# Fitting a nanobody to an archaeal hydrogenase domain protein

How does a binder grip a surface where charged and oily side chains lie close together? Covering leucines and valines sheds water favorably, but covering glutamates and arginines is costly unless they find new polar partners. That is the problem posed by this site on an archaeal cytochrome-c3 hydrogenase C-terminal domain-containing protein. All structures and binding effects here are computed, and none is measured.

Target sequence: MCVPGCPAQGEHVAETLTHLVLTARGLLPIPELDEHNRPKFIFGKTAHENCPRAGTFAEGEFSEKFGEPYCMGLLGCKGPIAHCDVPRRGFVEGVGGCPTIGSICIGCTEPEFPDPPFSPFFRKAPPMIFTVEAFRDIKGKIYAILHRLKPRVI

Starting nanobody: QVQLQESGGGVVGPGGSLRLACAFSGRSISNYLIAWFRQTPGEERDFVAAIYLSTGSTSYGDFVEGRFTITRDNAKNTVNLQMNFLKPEDTADYYCAALSVDSSYDVSEYWGQGTQVTVSS

Residues are numbered sequentially along each chain, without an antibody numbering scheme. At the start, the nanobody's CDR2 loop lies against target E11, E15, T18, F41 and R89. CDR3 covers target T18, V21, L22, R25 and L27, while framework residues F37 and F47 rest on the target's L27–P29 loop. Every change is to the nanobody, and each round is compared with the current lead, initially this design.

## Round 1: I34N, Y52F, L99I

What does one change in each CDR do? The variant scores far below the current lead, with no reliable pose. Y52 hydrogen-bonds to the backbone of target E15, which phenylalanine's ring cannot do. L99 rests on target L22 and L27, while I34 has no steady contact. Any of the three changes could be responsible.

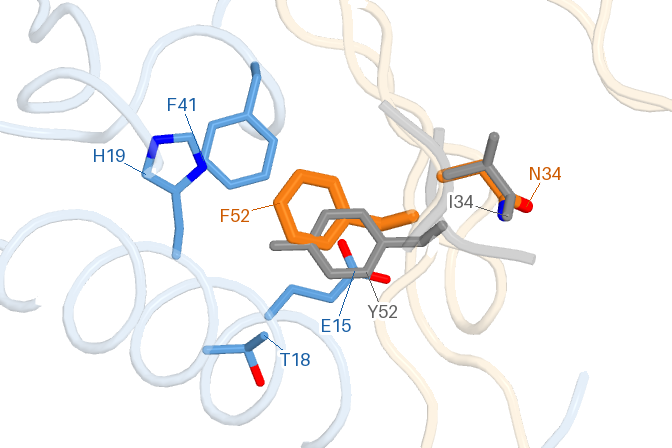
Y52F and I34N on the earlier pose near target E15, T18, H19 and F41, with old side chains gray, new ones orange and target residues blue. The close-ups each come from a single predicted structure, whose polar contacts are dashed; the text goes by what most predictions agree on, which may be fewer bonds.

## Round 2: V107F

How does an aromatic ring fare here in CDR3? Computed binding goes down sharply, and no convincing pose emerges. V107 nestles against target L22 and R25. Phenylalanine is also hydrophobic, so its bulk or shape is the likely problem.

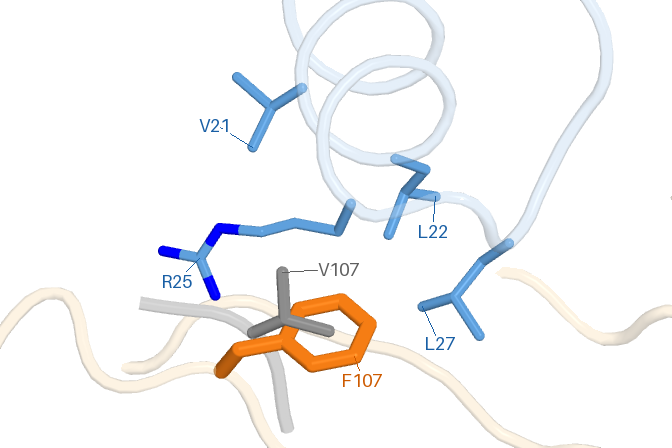
V107F on the earlier pose, beside target V21, L22, R25 and L27.

## Round 3: T55N, S57Q, V101I

What about two amides in CDR2 and an extra carbon in CDR3? Predicted binding is weaker, and the pose is uncertain. T55 and S57 both hydrogen-bond to target E15, and V101 sits against target T18, V21 and L22. The replacements keep the general chemistry but may have the wrong reach.

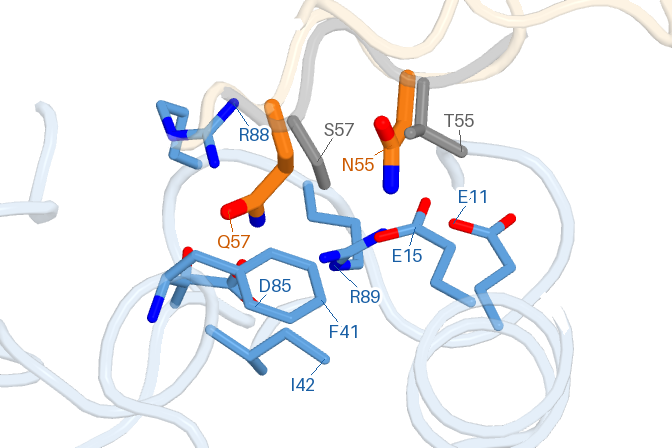
T55N and S57Q on the earlier pose, near target E11, E15, F41 and R89.

## Round 4: Y32F, Y52F, L53P

What follows from two fewer hydroxyls and a new proline? The design scores well below the current lead and cannot be placed reliably. Of the original residues, only Y52 steadily touches the target. Losing its bond to target E15 may matter, but proline could also distort CDR2.

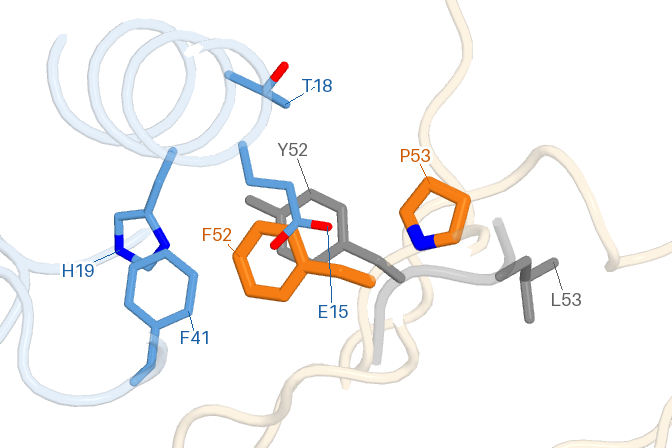
Y52F and L53P on the earlier pose, near target E15, T18, H19 and F41.

## Round 5: S57Y, E109Y

What do tyrosines bring to CDR2 and CDR3? Predicted binding is much weaker, with no settled pose. S57 links target E15 and R89 through hydrogen bonds, and tyrosine would carry the hydroxyl much farther out. The change at E109, which leans on target L27, may contribute too.

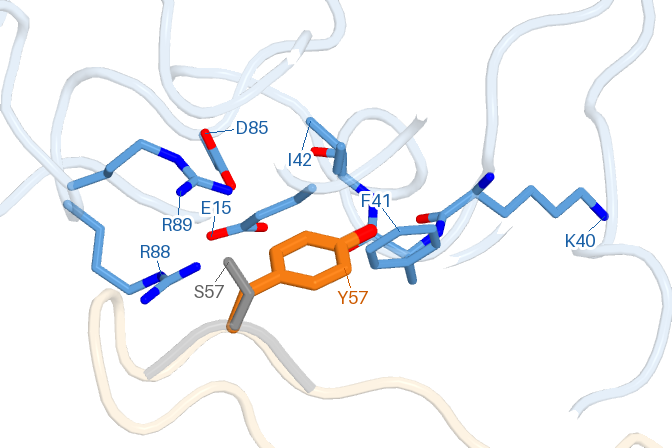
S57Y on the earlier pose, near target E15, F41 and R89.

## Round 6: Y52K, S57G

How does CDR2 respond to lysine and glycine? Computed binding goes down steeply, leaving no trustworthy pose. Lysine might seem a partner for target E15, but it gives up the ring that lies against target T18 and F41. Glycine also removes the hydroxyl of S57.

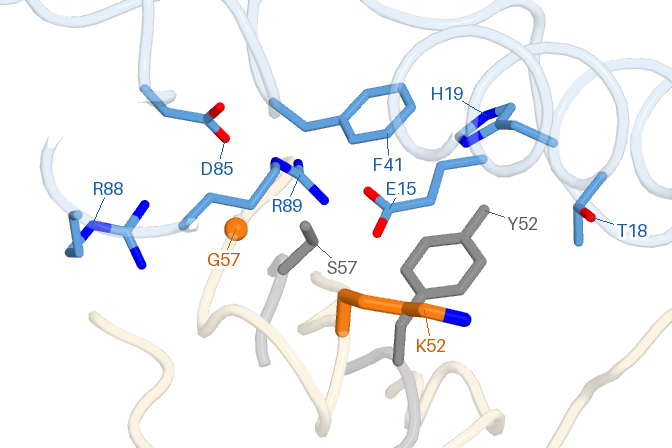
Y52K and S57G with target E15, T18, H19, F41 and R89.

## Round 7: Y52L, T55H, Y105H

What about a leucine and two histidines? This variant scores far below the current lead, and its placement is unresolved. Leucine lacks the ring and hydroxyl of Y52, and histidine is bulkier than T55 beside target E11 and E15. Y105 bonds to target R25 through its backbone, so its side chain's role is unclear.

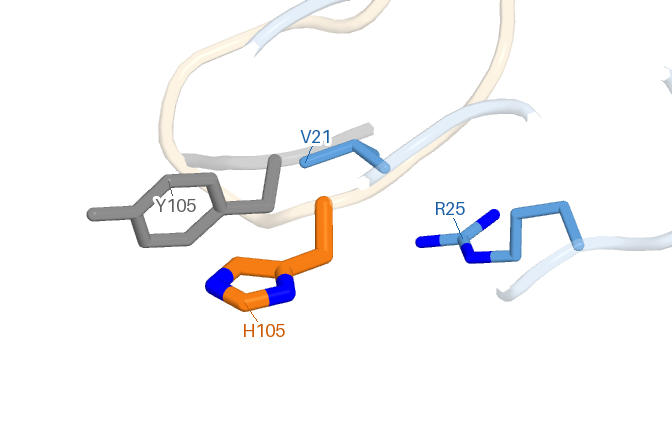
Y105H on the earlier pose, beside target V21 and R25.

## Round 8: V101Y, Y105F, E109I

How do three changes within CDR3 play out? Predicted binding is far weaker, and no dependable pose is found. Tyrosine may crowd the spot V101 fills among target T18, V21 and L22. The changes facing target R25 and L27 cannot be judged separately.

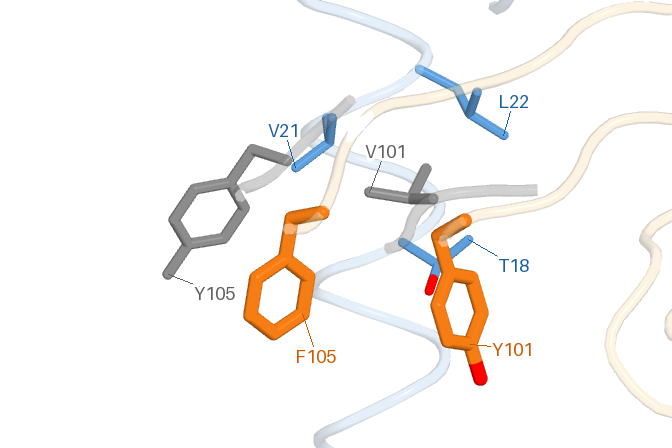
V101Y and Y105F on the earlier pose, near target T18, V21 and L22.

## Round 9: V101L

What does a single added carbon do in CDR3? Computed binding goes down. Leucine keeps valine's contacts with target T18 and V21 but loses L22. With isoleucine and tyrosine also appearing in lower-scoring variants, this suggests a site suited to valine's compact shape.

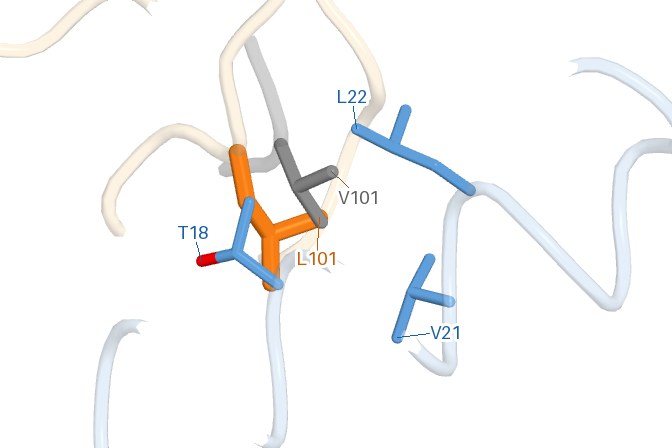
V101L against target T18, V21 and L22.

## Round 10: S57Y, S59A

How does replacing two CDR2 serines turn out? The pair scores far below the current lead and yields no clear pose. Tyrosine again displaces the small partner of target E15 and R89, while alanine trims a residue touching target F41. Crowding at binder position 57 is plausible, though not isolated.

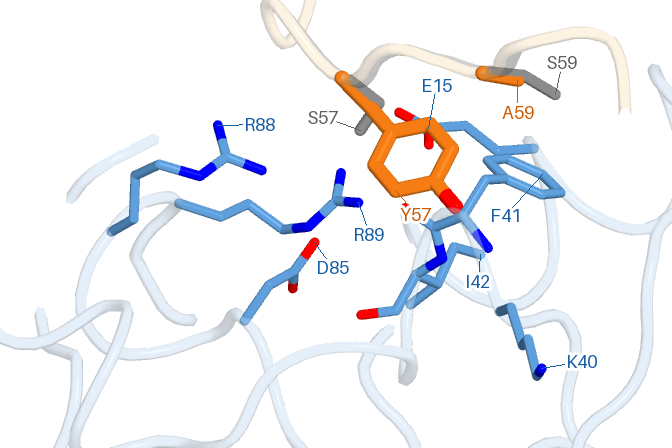
S57Y and S59A on the earlier pose, near target E15, F41 and R89.

## Round 11: T55I

What if this CDR2 threonine becomes isoleucine? Predicted binding is stronger, and the variant becomes the current lead. Threonine touches target E11 and hydrogen-bonds to E15. Isoleucine instead lies against target R88 and R89, with its backbone bonding to R88. Arginine has a hydrocarbon stem, which probably suits an oily neighbor.

Nearby contacts rearrange. Y52 gains a hydrogen bond to target H19, S54 gains one to target E15, and S57 trades its bond to E15 for one to the backbone of target F41. Y52 leaves target T18, and F37 leaves target L28.

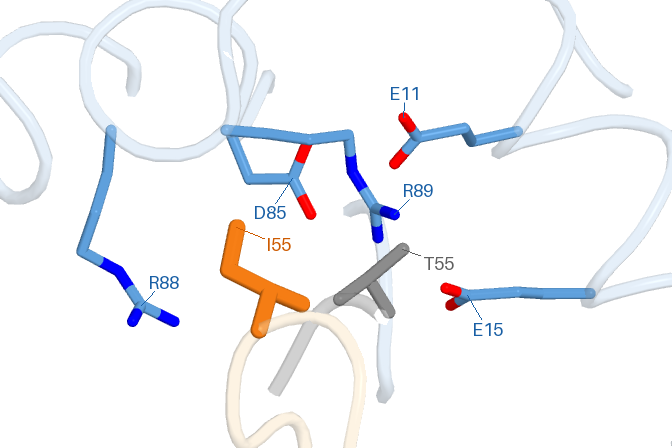
T55I with target E11, E15, D85, R88 and R89.

## Round 12: S57A

What is the effect of removing one CDR2 hydroxyl? The variant scores below the current lead. Alanine still touches target F41 but lacks serine's hydrogen bond to its backbone. That bond seems useful in this version of the loop.

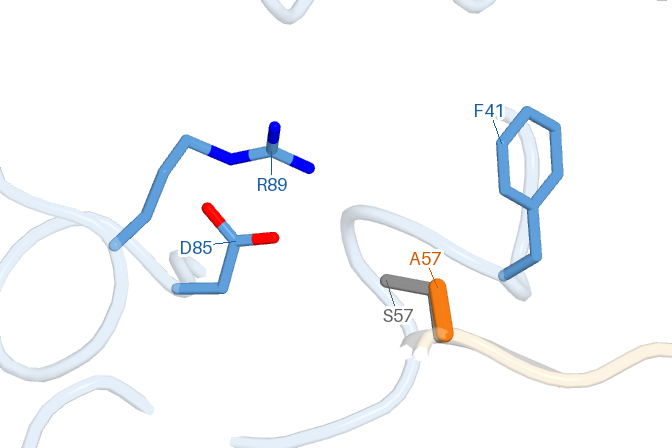
S57A beside target F41, D85 and R89.

## Round 13: N31R, Y32F, L53S

What comes of two changes in CDR1 and one in CDR2? Computed binding goes up, and all three are carried forward. None of these positions steadily touches the target before or after, so direct contacts do not explain the gain.

The effect may be indirect. L33 moves from target L22 to L28, S54 gains a hydrogen bond to target E11, and Y52 leaves target E15 while settling against H19.

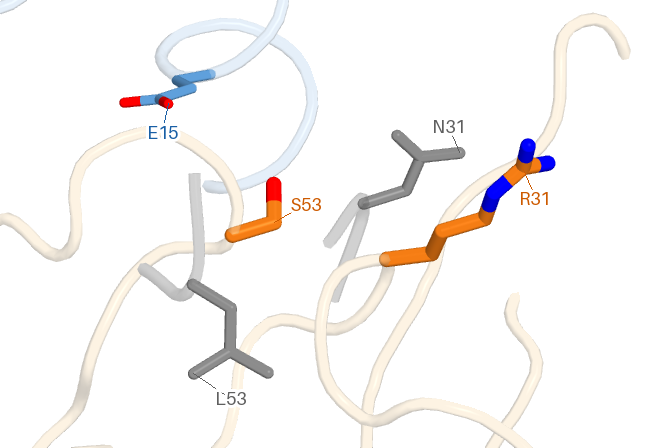
L53S and N31R, with target E15.

## Round 14: Y52F, S53P, I55T

How does this trio in CDR2 fare? Predicted binding is much weaker, without a credible pose. Phenylalanine cannot keep the hydrogen bond from Y52 to target H19, and threonine shrinks the side chain touching target D85, R88 and R89. Proline may also strain the loop.

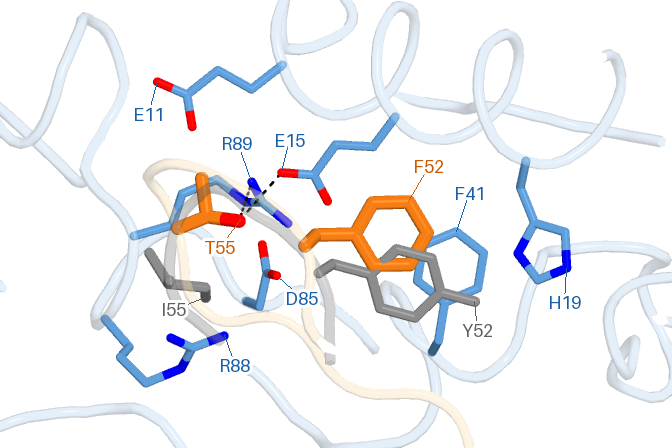
I55T and Y52F with target E15, H19, F41, R88 and R89.

## Round 15: I55Q, V101W

What do glutamine in CDR2 and tryptophan in CDR3 produce? Computed binding goes down a long way, and the pose shifts. Q55 hydrogen-bonds to target R88 but lacks isoleucine's contacts with D85 and R89. W101 abandons target V21 and L22 for L17 and a backbone bond to T18.

D106 gains a salt bridge with target R25, but Y105 and V107 lose their hold on it. Tryptophan's bulk may drive the shift, and the new polar contacts apparently do not compensate.

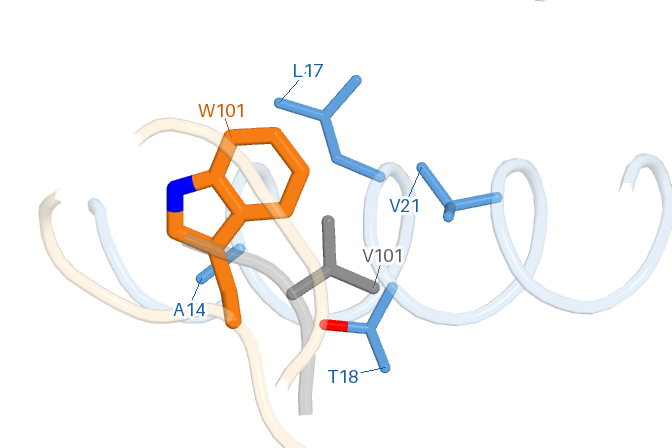
V101W near target A14, L17, T18 and V21, with the old binder laid onto the new pose.

## Round 16: L33T

How does a shorter, more polar residue do in CDR1? Predicted binding is weaker. Leucine rests on target L28, whereas threonine only grazes it. L99 picks up target L27 and L28, but S54 loses its bond to target E11. Leucine's nonpolar reach probably matters.

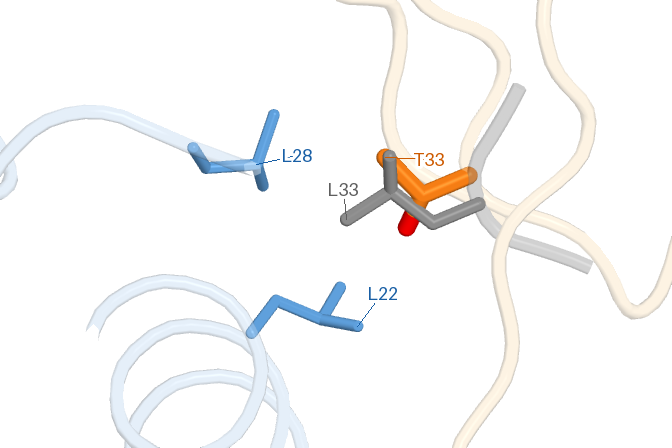
L33T beside target L22 and L28.

## Round 17: I34T, S54L

What if CDR1 gains a hydroxyl while CDR2 loses one? The design scores above the current lead and replaces it. L54 gives up serine's hydrogen bonds to target E11 and R89, lies against target E11 and E15, and keeps the backbone bond to E15. S57 loses its bond to target F41.

Covering the glutamates' carbon stems may be worth more than exposed hydrogen bonds that compete with water. Binder position 34 has no steady contact either way, but its change could still contribute.

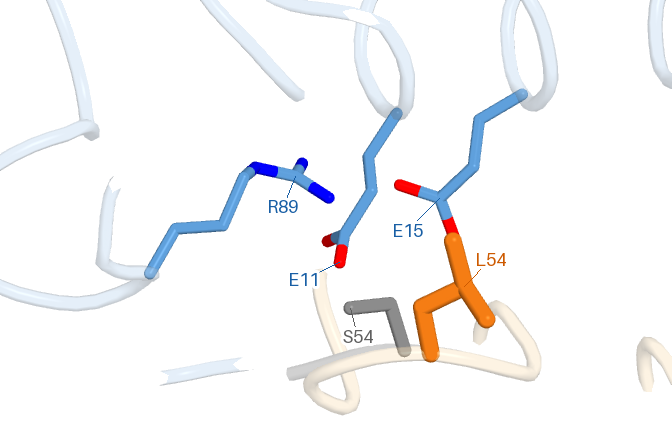
S54L with target E11, E15 and R89.

## Round 18: L33N, S53P, I55T

What happens with two polar replacements and a proline? Computed binding goes down markedly. N33 touches target L22 instead of L28, and T55 keeps target R89 but loses R88. P53 loses serine's faint contact with target E15, and L54 loses its backbone bond there, perhaps because proline reshapes the loop. S57 regains its bond to target F41 and L99 reaches target L28, apparently without making up the loss.

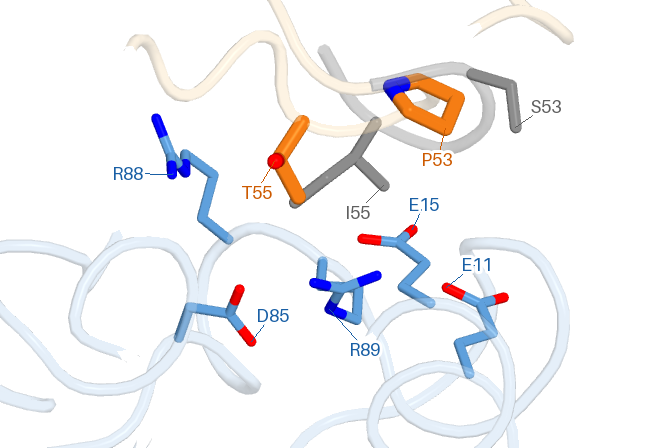
I55T and S53P with target E11, E15, D85, R88 and R89.

## The resulting design

The best design comes from round 17 and carries N31R, Y32F, I34T, L53S, S54L and T55I. It scores far above the start, although its predicted interface is only moderately confident.

Final nanobody: QVQLQESGGGVVGPGGSLRLACAFSGRSISRFLTAWFRQTPGEERDFVAAIYSLIGSTSYGDFVEGRFTITRDNAKNTVNLQMNFLKPEDTADYYCAALSVDSSYDVSEYWGQGTQVTVSS

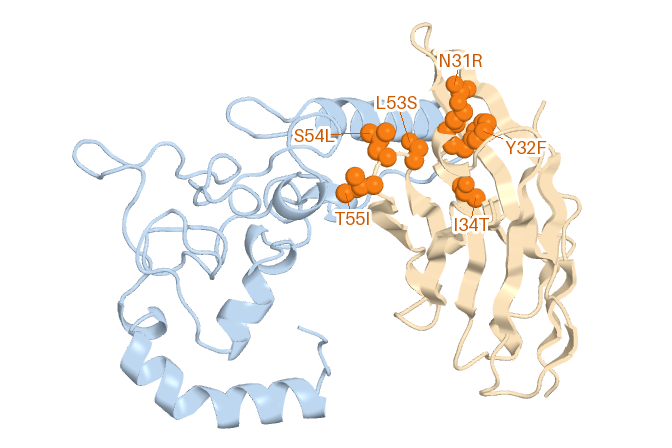
The final complex, with the target pale blue, the binder pale orange and side chains that differ from the start as orange spheres.

## What this target wants

The predictions favor aliphatic side chains along the stems of the target's charged residues, with backbone hydrogen bonds alongside: binder I55 at target R88 and R89 and, less certainly, L54 at target E11 and E15. Binder Y52 offers a ring and hydroxyl to target H19 and F41. Every variant replacing it scores far lower, though always with other changes.

On the target's oily patch, the predictions favor compact valines at binder positions 101 and 107, covering target T18, V21, L22 and R25. Binder position 33 suits leucine, reaching target L28. Binder F37, F47, L99 and E109 complete the packing, and the backbone of Y105 bonds to target R25.

The predictions argue against enlarging either valine or putting polar residues at binder positions 33 and 55. Serine does best at binder position 57, although its hydrogen bond is absent from the final model. Proline at binder position 53 is suspect, but is never tested alone.